User: A tryptophan stands out from a helix of my target, a bacterial VapC family toxin from a type II toxin-antitoxin system, and a 64-residue minibinder lies against it.

Target: MLDTHTLIWFLNGNETNLSAKARRLITDSANISYVSIASLWEMAIKIRLGSLSFEPGYNNLLALIDQNGFELLPVTFQHTSQLLTLPMHHRDPFDRLLIAQSIIENLLFITADAHIHQYDVDWVW

Starting binder: QNIFSKEQRYFLALALMQAAMPDEEFLKAYNENKDKDPKEYVRIILKKAGYFSDEEIEEFLKFL

Co-folded model of the target and the binder:
């Protein structure tokens, strides 16, 4: 699972923002990287409001995801049920949903966010 | 778009409301507002959660 900023940094080609470990995990052809549909919503909202920029353009996002062999992860009822037991270590609802999805799907969560590192989720950076 | 089915938008809206507040607070707000129009109920709960600005809430509602 890629968090939203990891996805943006990778697709923008921002090598200085990615750890060497995160870059190796995403680019290894033996791995499948998942992108939550929730990250697409977060990006759309923030780009419309001007609080996020995505240099390739939002209209190119799905093509870039496909070209990199990333899989889109839908939101299921089981993901929402996991949120009921998730501690409130921080308040970002998009982050907390991605954490719940990563737990349910048994995915490694690639994230630099120290707030997410407080959760009992299998994260790496 | 096909990846944003009405069902997926519903589950995302539900997940975001649950993620934005403690469970007891969410259940209370849900029970108090569940008879309202779905967009109005989502607006009320996300505003009560206090994480999103009014502008962010309105942009989210446009996707529903």
């Amino acid at each position: 699972m890629l968090d939203t900023h990891t996805l943006i940094w990778f697709l923008n080609g921002n090598e200085t923002n990615l750890s060497a470990k995160a870059r190796r995990l995403i680019t290894d052809s033996a791995n499948i990287s998942y992108v939550s549909i929730a990250s697409l919503w977060e990006m759309a909202i923030k780009i419309r409001l001007g609080s996020l920029s995505f240099e390739p353009g939002y209209n190119n996002l799905l093509a870039l995801i496909d070209q990199n062999g990333f899989e889109l992860l839908p939101v299921t009822f089981q993901h929402t049920s996991q949120l009921l037991t998730l501690p409130m270590h921080h308040r970002d609802p998009f982050d907390r949903l991605l954490i719940a999805q990563s737990i349910i799907e048994n995915l490694l969560f690639i994230t630099a966010d120290a707030h997410i590192h407080q959760y009992d989720v299998d994260w790496v950076w | 778009q096909n990846i944003f089915s009405k069902e997926q938008r519903y589950f995302l809206a539900l997940a975001l409301m649950q993620a934005a507040m403690p469970d007891e607070e969410f259940l209370k707000a849900y029970n108090e507002n569940k008879d309202k129009d779905p967009k109005e109920y989502v607006r009320i709960i996300l505003k009560k959660a206090g994480y999103f600005s009014d502008e962010e809430i309105e942009e989210f509602l446009k996707f529903l």

How do they fit together?

Expert: That tryptophan is the target's W41. The binder's helix 1 runs past it toward the target's F77 and P93, while helix 4 covers the target's I45 and L49. All structures and outcomes here are computed rather than measured, so real binding may differ.

User: What does F60M do in the binder's helix 4?

Expert: Predicted binding is improved, and this candidate becomes the current lead. Methionine keeps phenylalanine's contacts with the target's W41 and I45 and also reaches F94. The binder's L16 takes over from R9 against W41, and its L12 gains the target's I37 and V75. A flexible side chain may let both helices settle more closely.

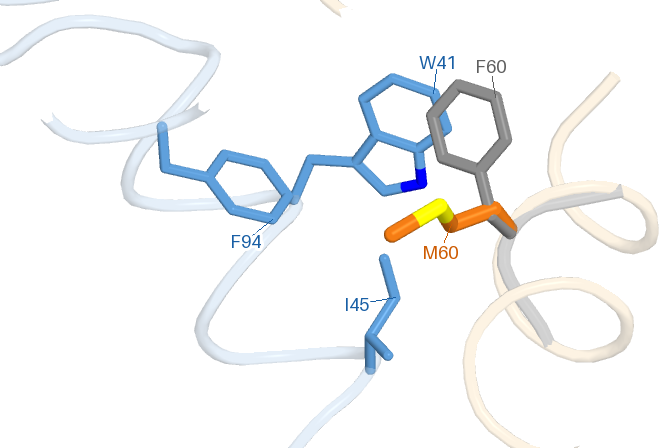
F60M beside the target's W41, I45 and F94, with the old side chain gray, the new one orange and target residues blue. Here and below, any dashes link polar atoms that lie close in one sampled model; the text goes by what most predictions agree on, which may be fewer bonds.

User: And K62I, in the same helix?

Expert: It scores level with the current lead and is not kept. Lysine sits near the like charge of the target's R48, whereas isoleucine makes no lasting contact. That repulsion apparently costs little.

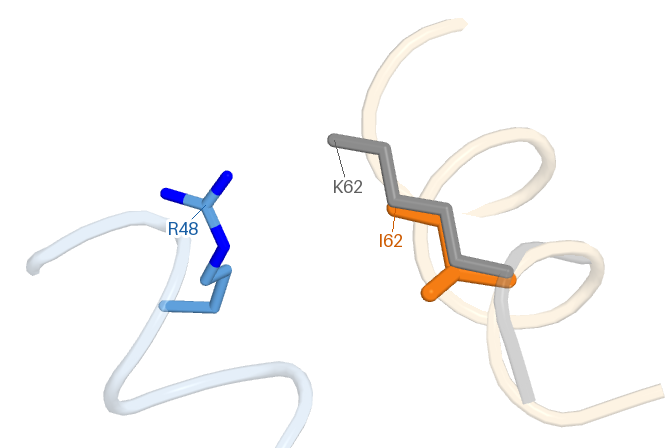
K62I with the target's R48.

User: What about Q18V together with E59I?

Expert: The pair scores below the current lead. Valine rests more fully on the target's T80 and L84 than glutamine does, and adds L83. Isoleucine stays against the target's I45 and L49 but cannot form glutamate's salt bridge with R48. That loss is a plausible cause, though neither mutation is tested alone.

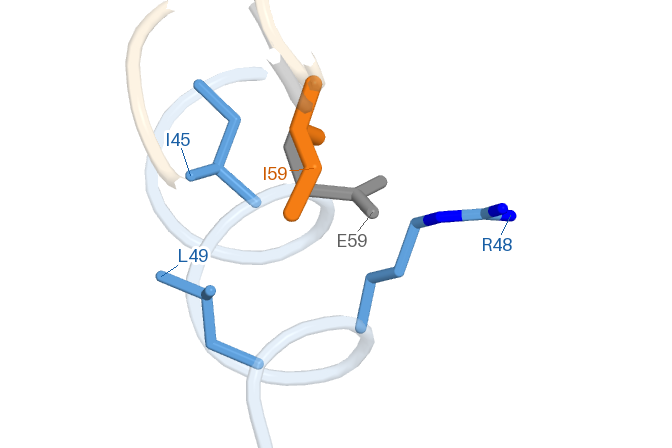
E59I with the target's I45, R48 and L49.

User: How does A13W fare in helix 1?

Expert: Predicted binding is unchanged, so the lead stands. Alanine only grazes the target's W41, and tryptophan leans on it, but the binder's M60 loses the target's F94, perhaps offsetting the gain.

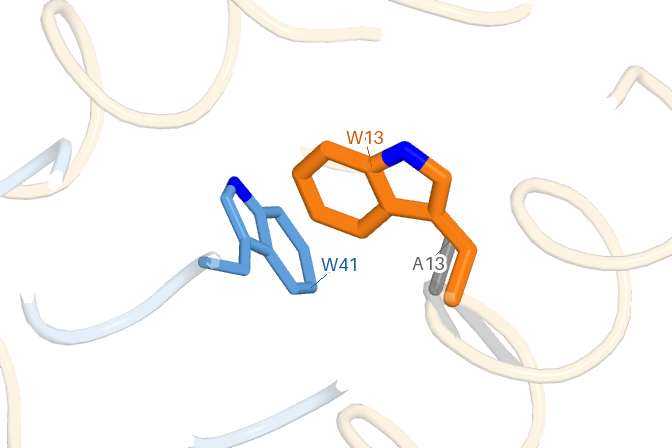
A13W next to the target's W41.

User: And A13F?

Expert: The predicted effect is positive, and A13F is carried forward. Phenylalanine also meets the target's W41, while the binder's F4 gains the target's I37 and its F63 leaves A44 and I45. The smaller ring may fill this space more comfortably than tryptophan.

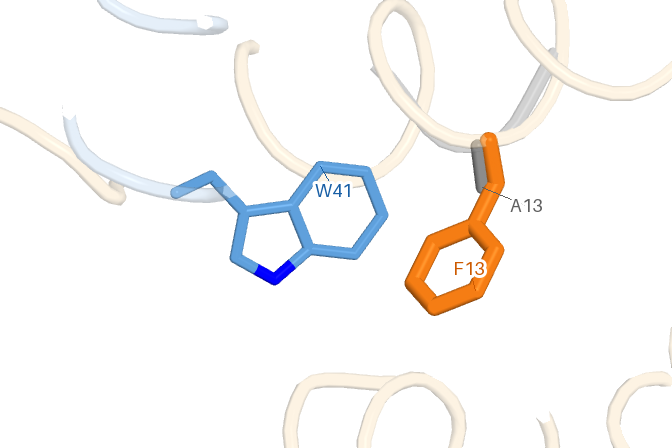
A13F next to the target's W41.

User: What happens with L16I, a turn further along?

Expert: This candidate scores above the current lead and replaces it. Both side chains touch the target's W41, P93 and F94, so the contacts do not explain the gain. Isoleucine's branching may suit the space better.

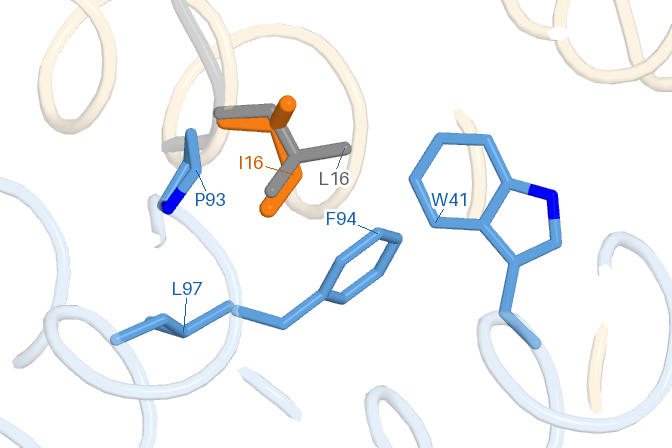
L16I among the target's W41, P93, F94 and L97.

User: What about E56K in helix 4?

Expert: Predicted binding is sharply reduced, so glutamate stays. Lysine keeps the contact with the target's L49 and adds I45, but the binder's L14 loses the target's T80, and its G50 loses a backbone hydrogen bond to R91. A positive charge near the helix bearing the target's R48 may push the binder out of position.

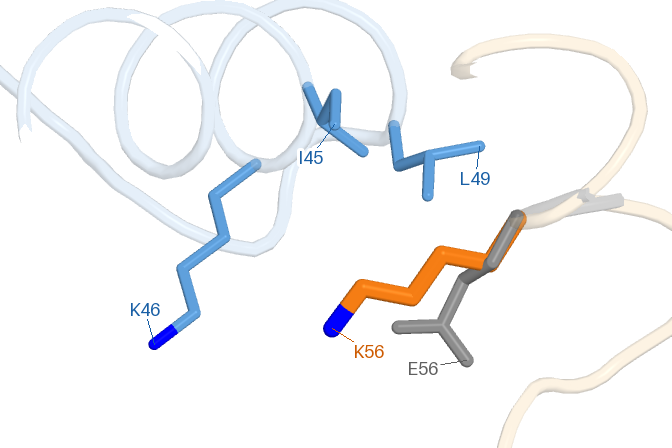
E56K with the target's I45, K46 and L49.

User: How do F11L and D23K do together?

Expert: They score above the current lead, and both are kept. Leucine covers the target's V75, T76 and F77 as phenylalanine does, and lysine, like aspartate, touches L84. Nearby, the binder's L14 gains the target's F77, and its Q18 gains T80 and L84. Helix 1 seems to sit more snugly, but neither mutation can take the credit alone.

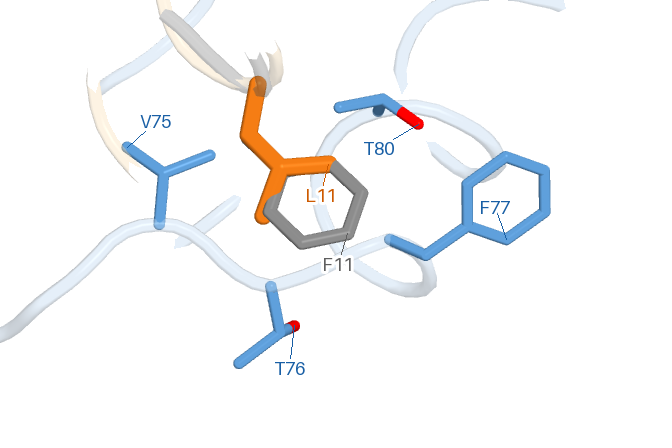
F11L against the target's V75, T76, F77 and T80.

User: What does E56G do?

Expert: The predicted effect is neutral, and the lead stays. Glycine only brushes the target's I45 and L49, where glutamate rests on L49. Since the acid appears dispensable, the E56K penalty probably comes from adding lysine.

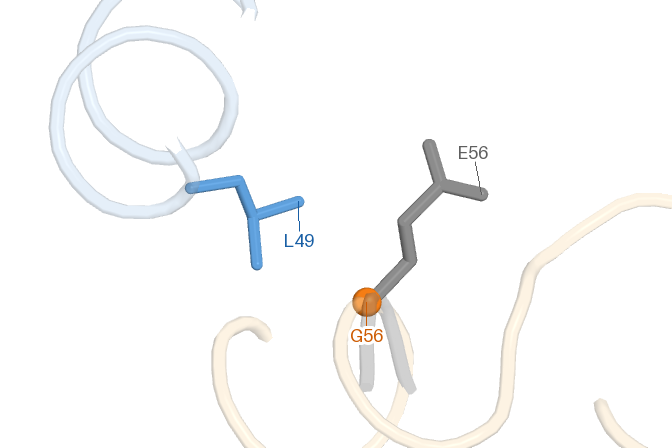
E56G near the target's L49.

User: And K23V, in helix 2?

Expert: It ties with the current lead and is set aside. Either side chain touches the target's L84, and the binder's Q18 picks up the target's L83. Position 23 does not seem to need a charge.

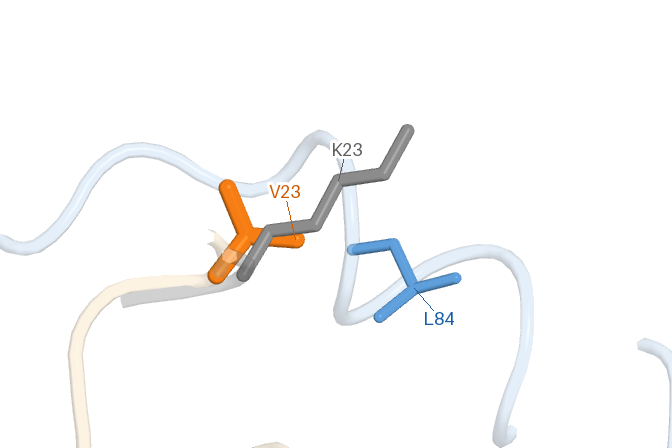
K23V beside the target's L84.

User: What about F52Y, in the loop before helix 4?

Expert: Predicted binding is unchanged, so phenylalanine remains. Both rings lie on the target's P93 and F94, and the added hydroxyl finds no new partner.

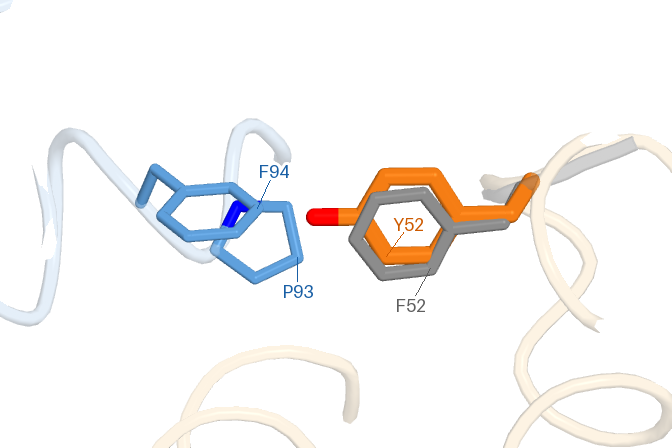
F52Y with the target's P93 and F94.

User: How does Q8F combined with A19F fare?

Expert: It scores far below the current lead, and the binder can no longer be placed reliably. In the lead, Q8 touches the target's I37 and P74 and hydrogen-bonds to the backbone of V75, while A19 nestles against the target's L83 and P93. Losing that bond, crowding the alanine's site, or both could be responsible.

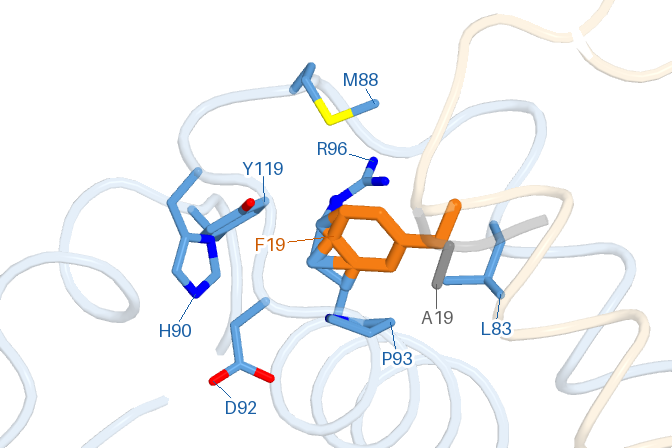
A19F among the target's L83, M88, H90, D92, P93, R96 and Y119.

User: And F4W, in the binder's opening loop?

Expert: This candidate scores about the same and is not adopted. Tryptophan keeps the target's L40 and W41 and adds I37, with no evident benefit from the extra surface.

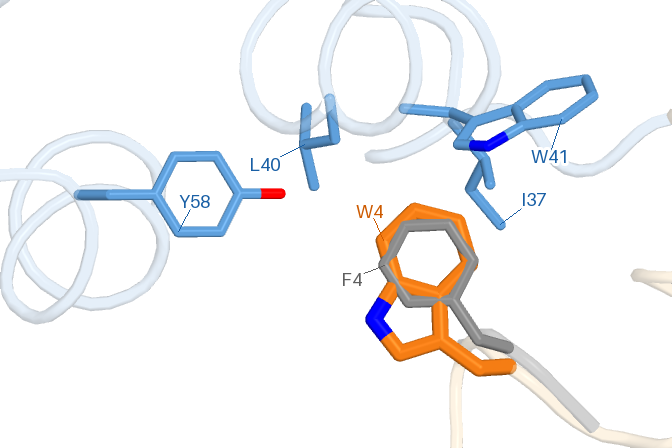
F4W with the target's I37, L40, W41 and Y58.

User: What does A19E do?

Expert: The predicted effect is strongly negative. Glutamate still touches the target's L83 and P93, and a salt bridge to R96 replaces alanine's backbone hydrogen bond. However, the binder's A20 and K23 lose the target's P93 and L84, and its Q18 trades packing against T80 for a hydrogen bond to that residue's backbone. The site is probably too tight for a larger, charged group.

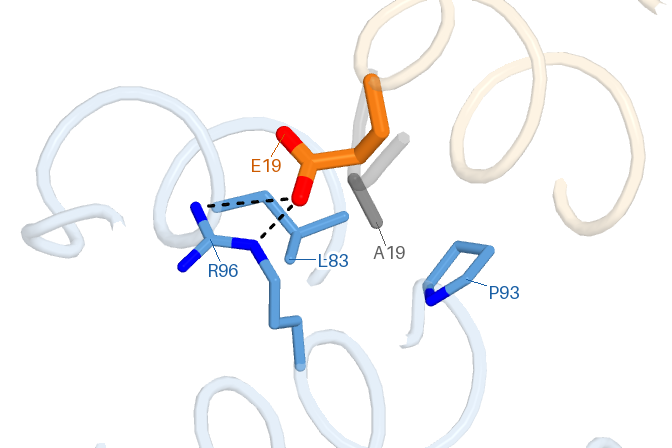
A19E with the target's L83, P93 and R96.

User: How about F4L?

Expert: Predicted binding is reduced. Leucine reaches the target's I37 but gives up L40 and W41, while the binder's Q8 and E59 lose the target's I37 and I45. With tryptophan tolerated, this suggests that position 4 needs the reach of an aromatic ring.

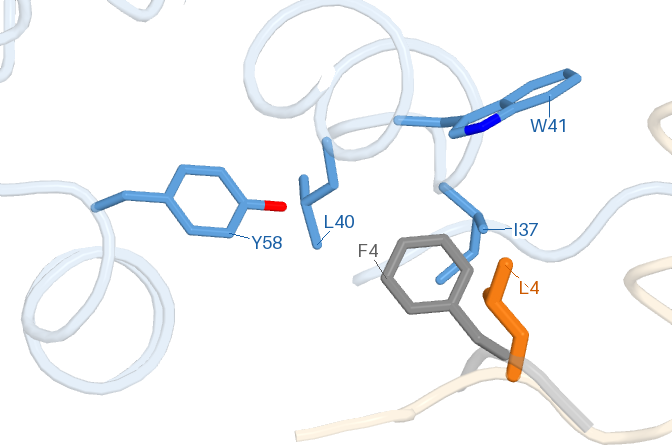
F4L with the target's I37, L40, W41 and Y58.

User: What happens with E55D in helix 4?

Expert: It scores on a par with the current lead, which stays. Both acids merely skim the target's L49, so their length probably matters little.

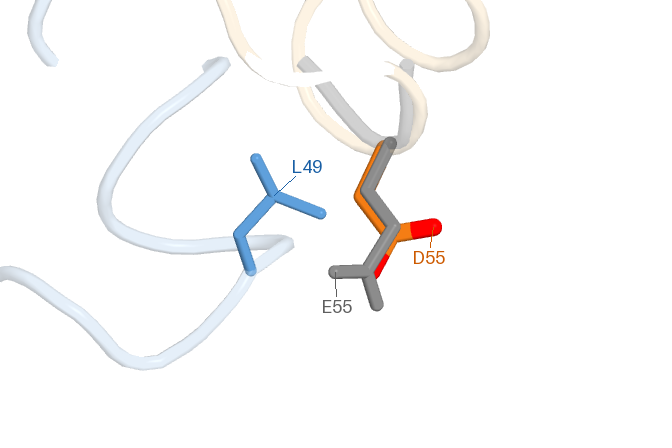
E55D near the target's L49.

User: And F63K?

Expert: The predicted effect is neutral, and the mutation is left out. Lysine lies against the target's W41 as phenylalanine does, presumably using the nonpolar part of its chain.

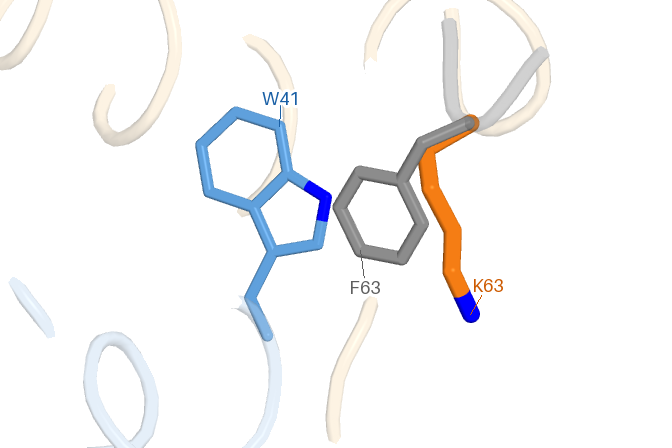
F63K beside the target's W41.

User: What about F52L?

Expert: Predicted binding holds steady, so the lead is retained. Leucine keeps the target's P93 but loses F94, and the binder's A20 slips off P93. The binder's M60 picks up the target's F94, which may compensate.

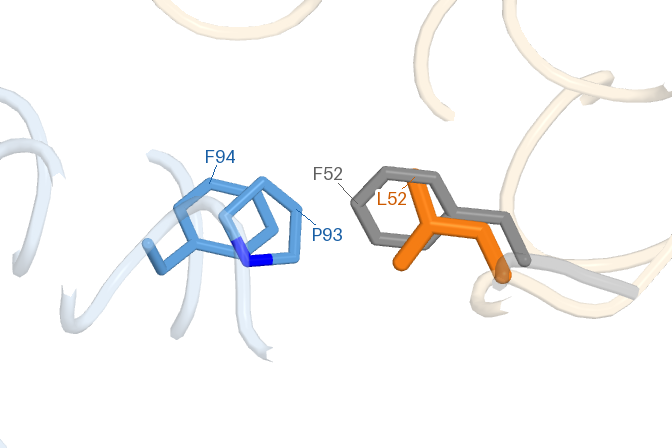
F52L with the target's P93 and F94.

User: Which candidate is best overall?

Expert: The one carrying F11L, A13F, L16I, D23K and F60M. It scores far above the start, and its interface is predicted with confidence.

Final binder: QNIFSKEQRYLLFLAIMQAAMPKEEFLKAYNENKDKDPKEYVRIILKKAGYFSDEEIEEMLKFL

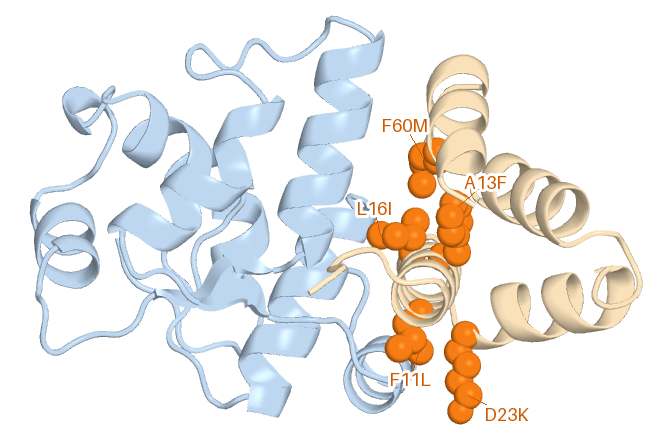
The final complex, with the target pale blue, the binder pale orange and side chains that differ from the start as orange spheres.

User: So what does this target want from a binder?

Expert: The predictions favor well-fitted hydrophobic side chains around the target's W41: an aromatic ring at binder position 4, phenylalanine at 13, isoleucine at 16 and methionine at 60. Larger is not automatically better, as tryptophan brings no gain at 4 or 13. They also favor a small residue at 19, against the target's L83 and P93. Leucine at 11, over the target's V75 to F77, is supported only in combination with D23K.

The best candidate keeps polar links from Q8 to the target's V75 backbone, E59 to R48 and Y51 to D92, though none is tested in isolation. Binder positions 23, 52, 55, 62 and 63 tolerate the substitutions tried. The changes to avoid are lysine at 56, leucine at 4, glutamate at 19 and, probably, anything bulky at that tight position.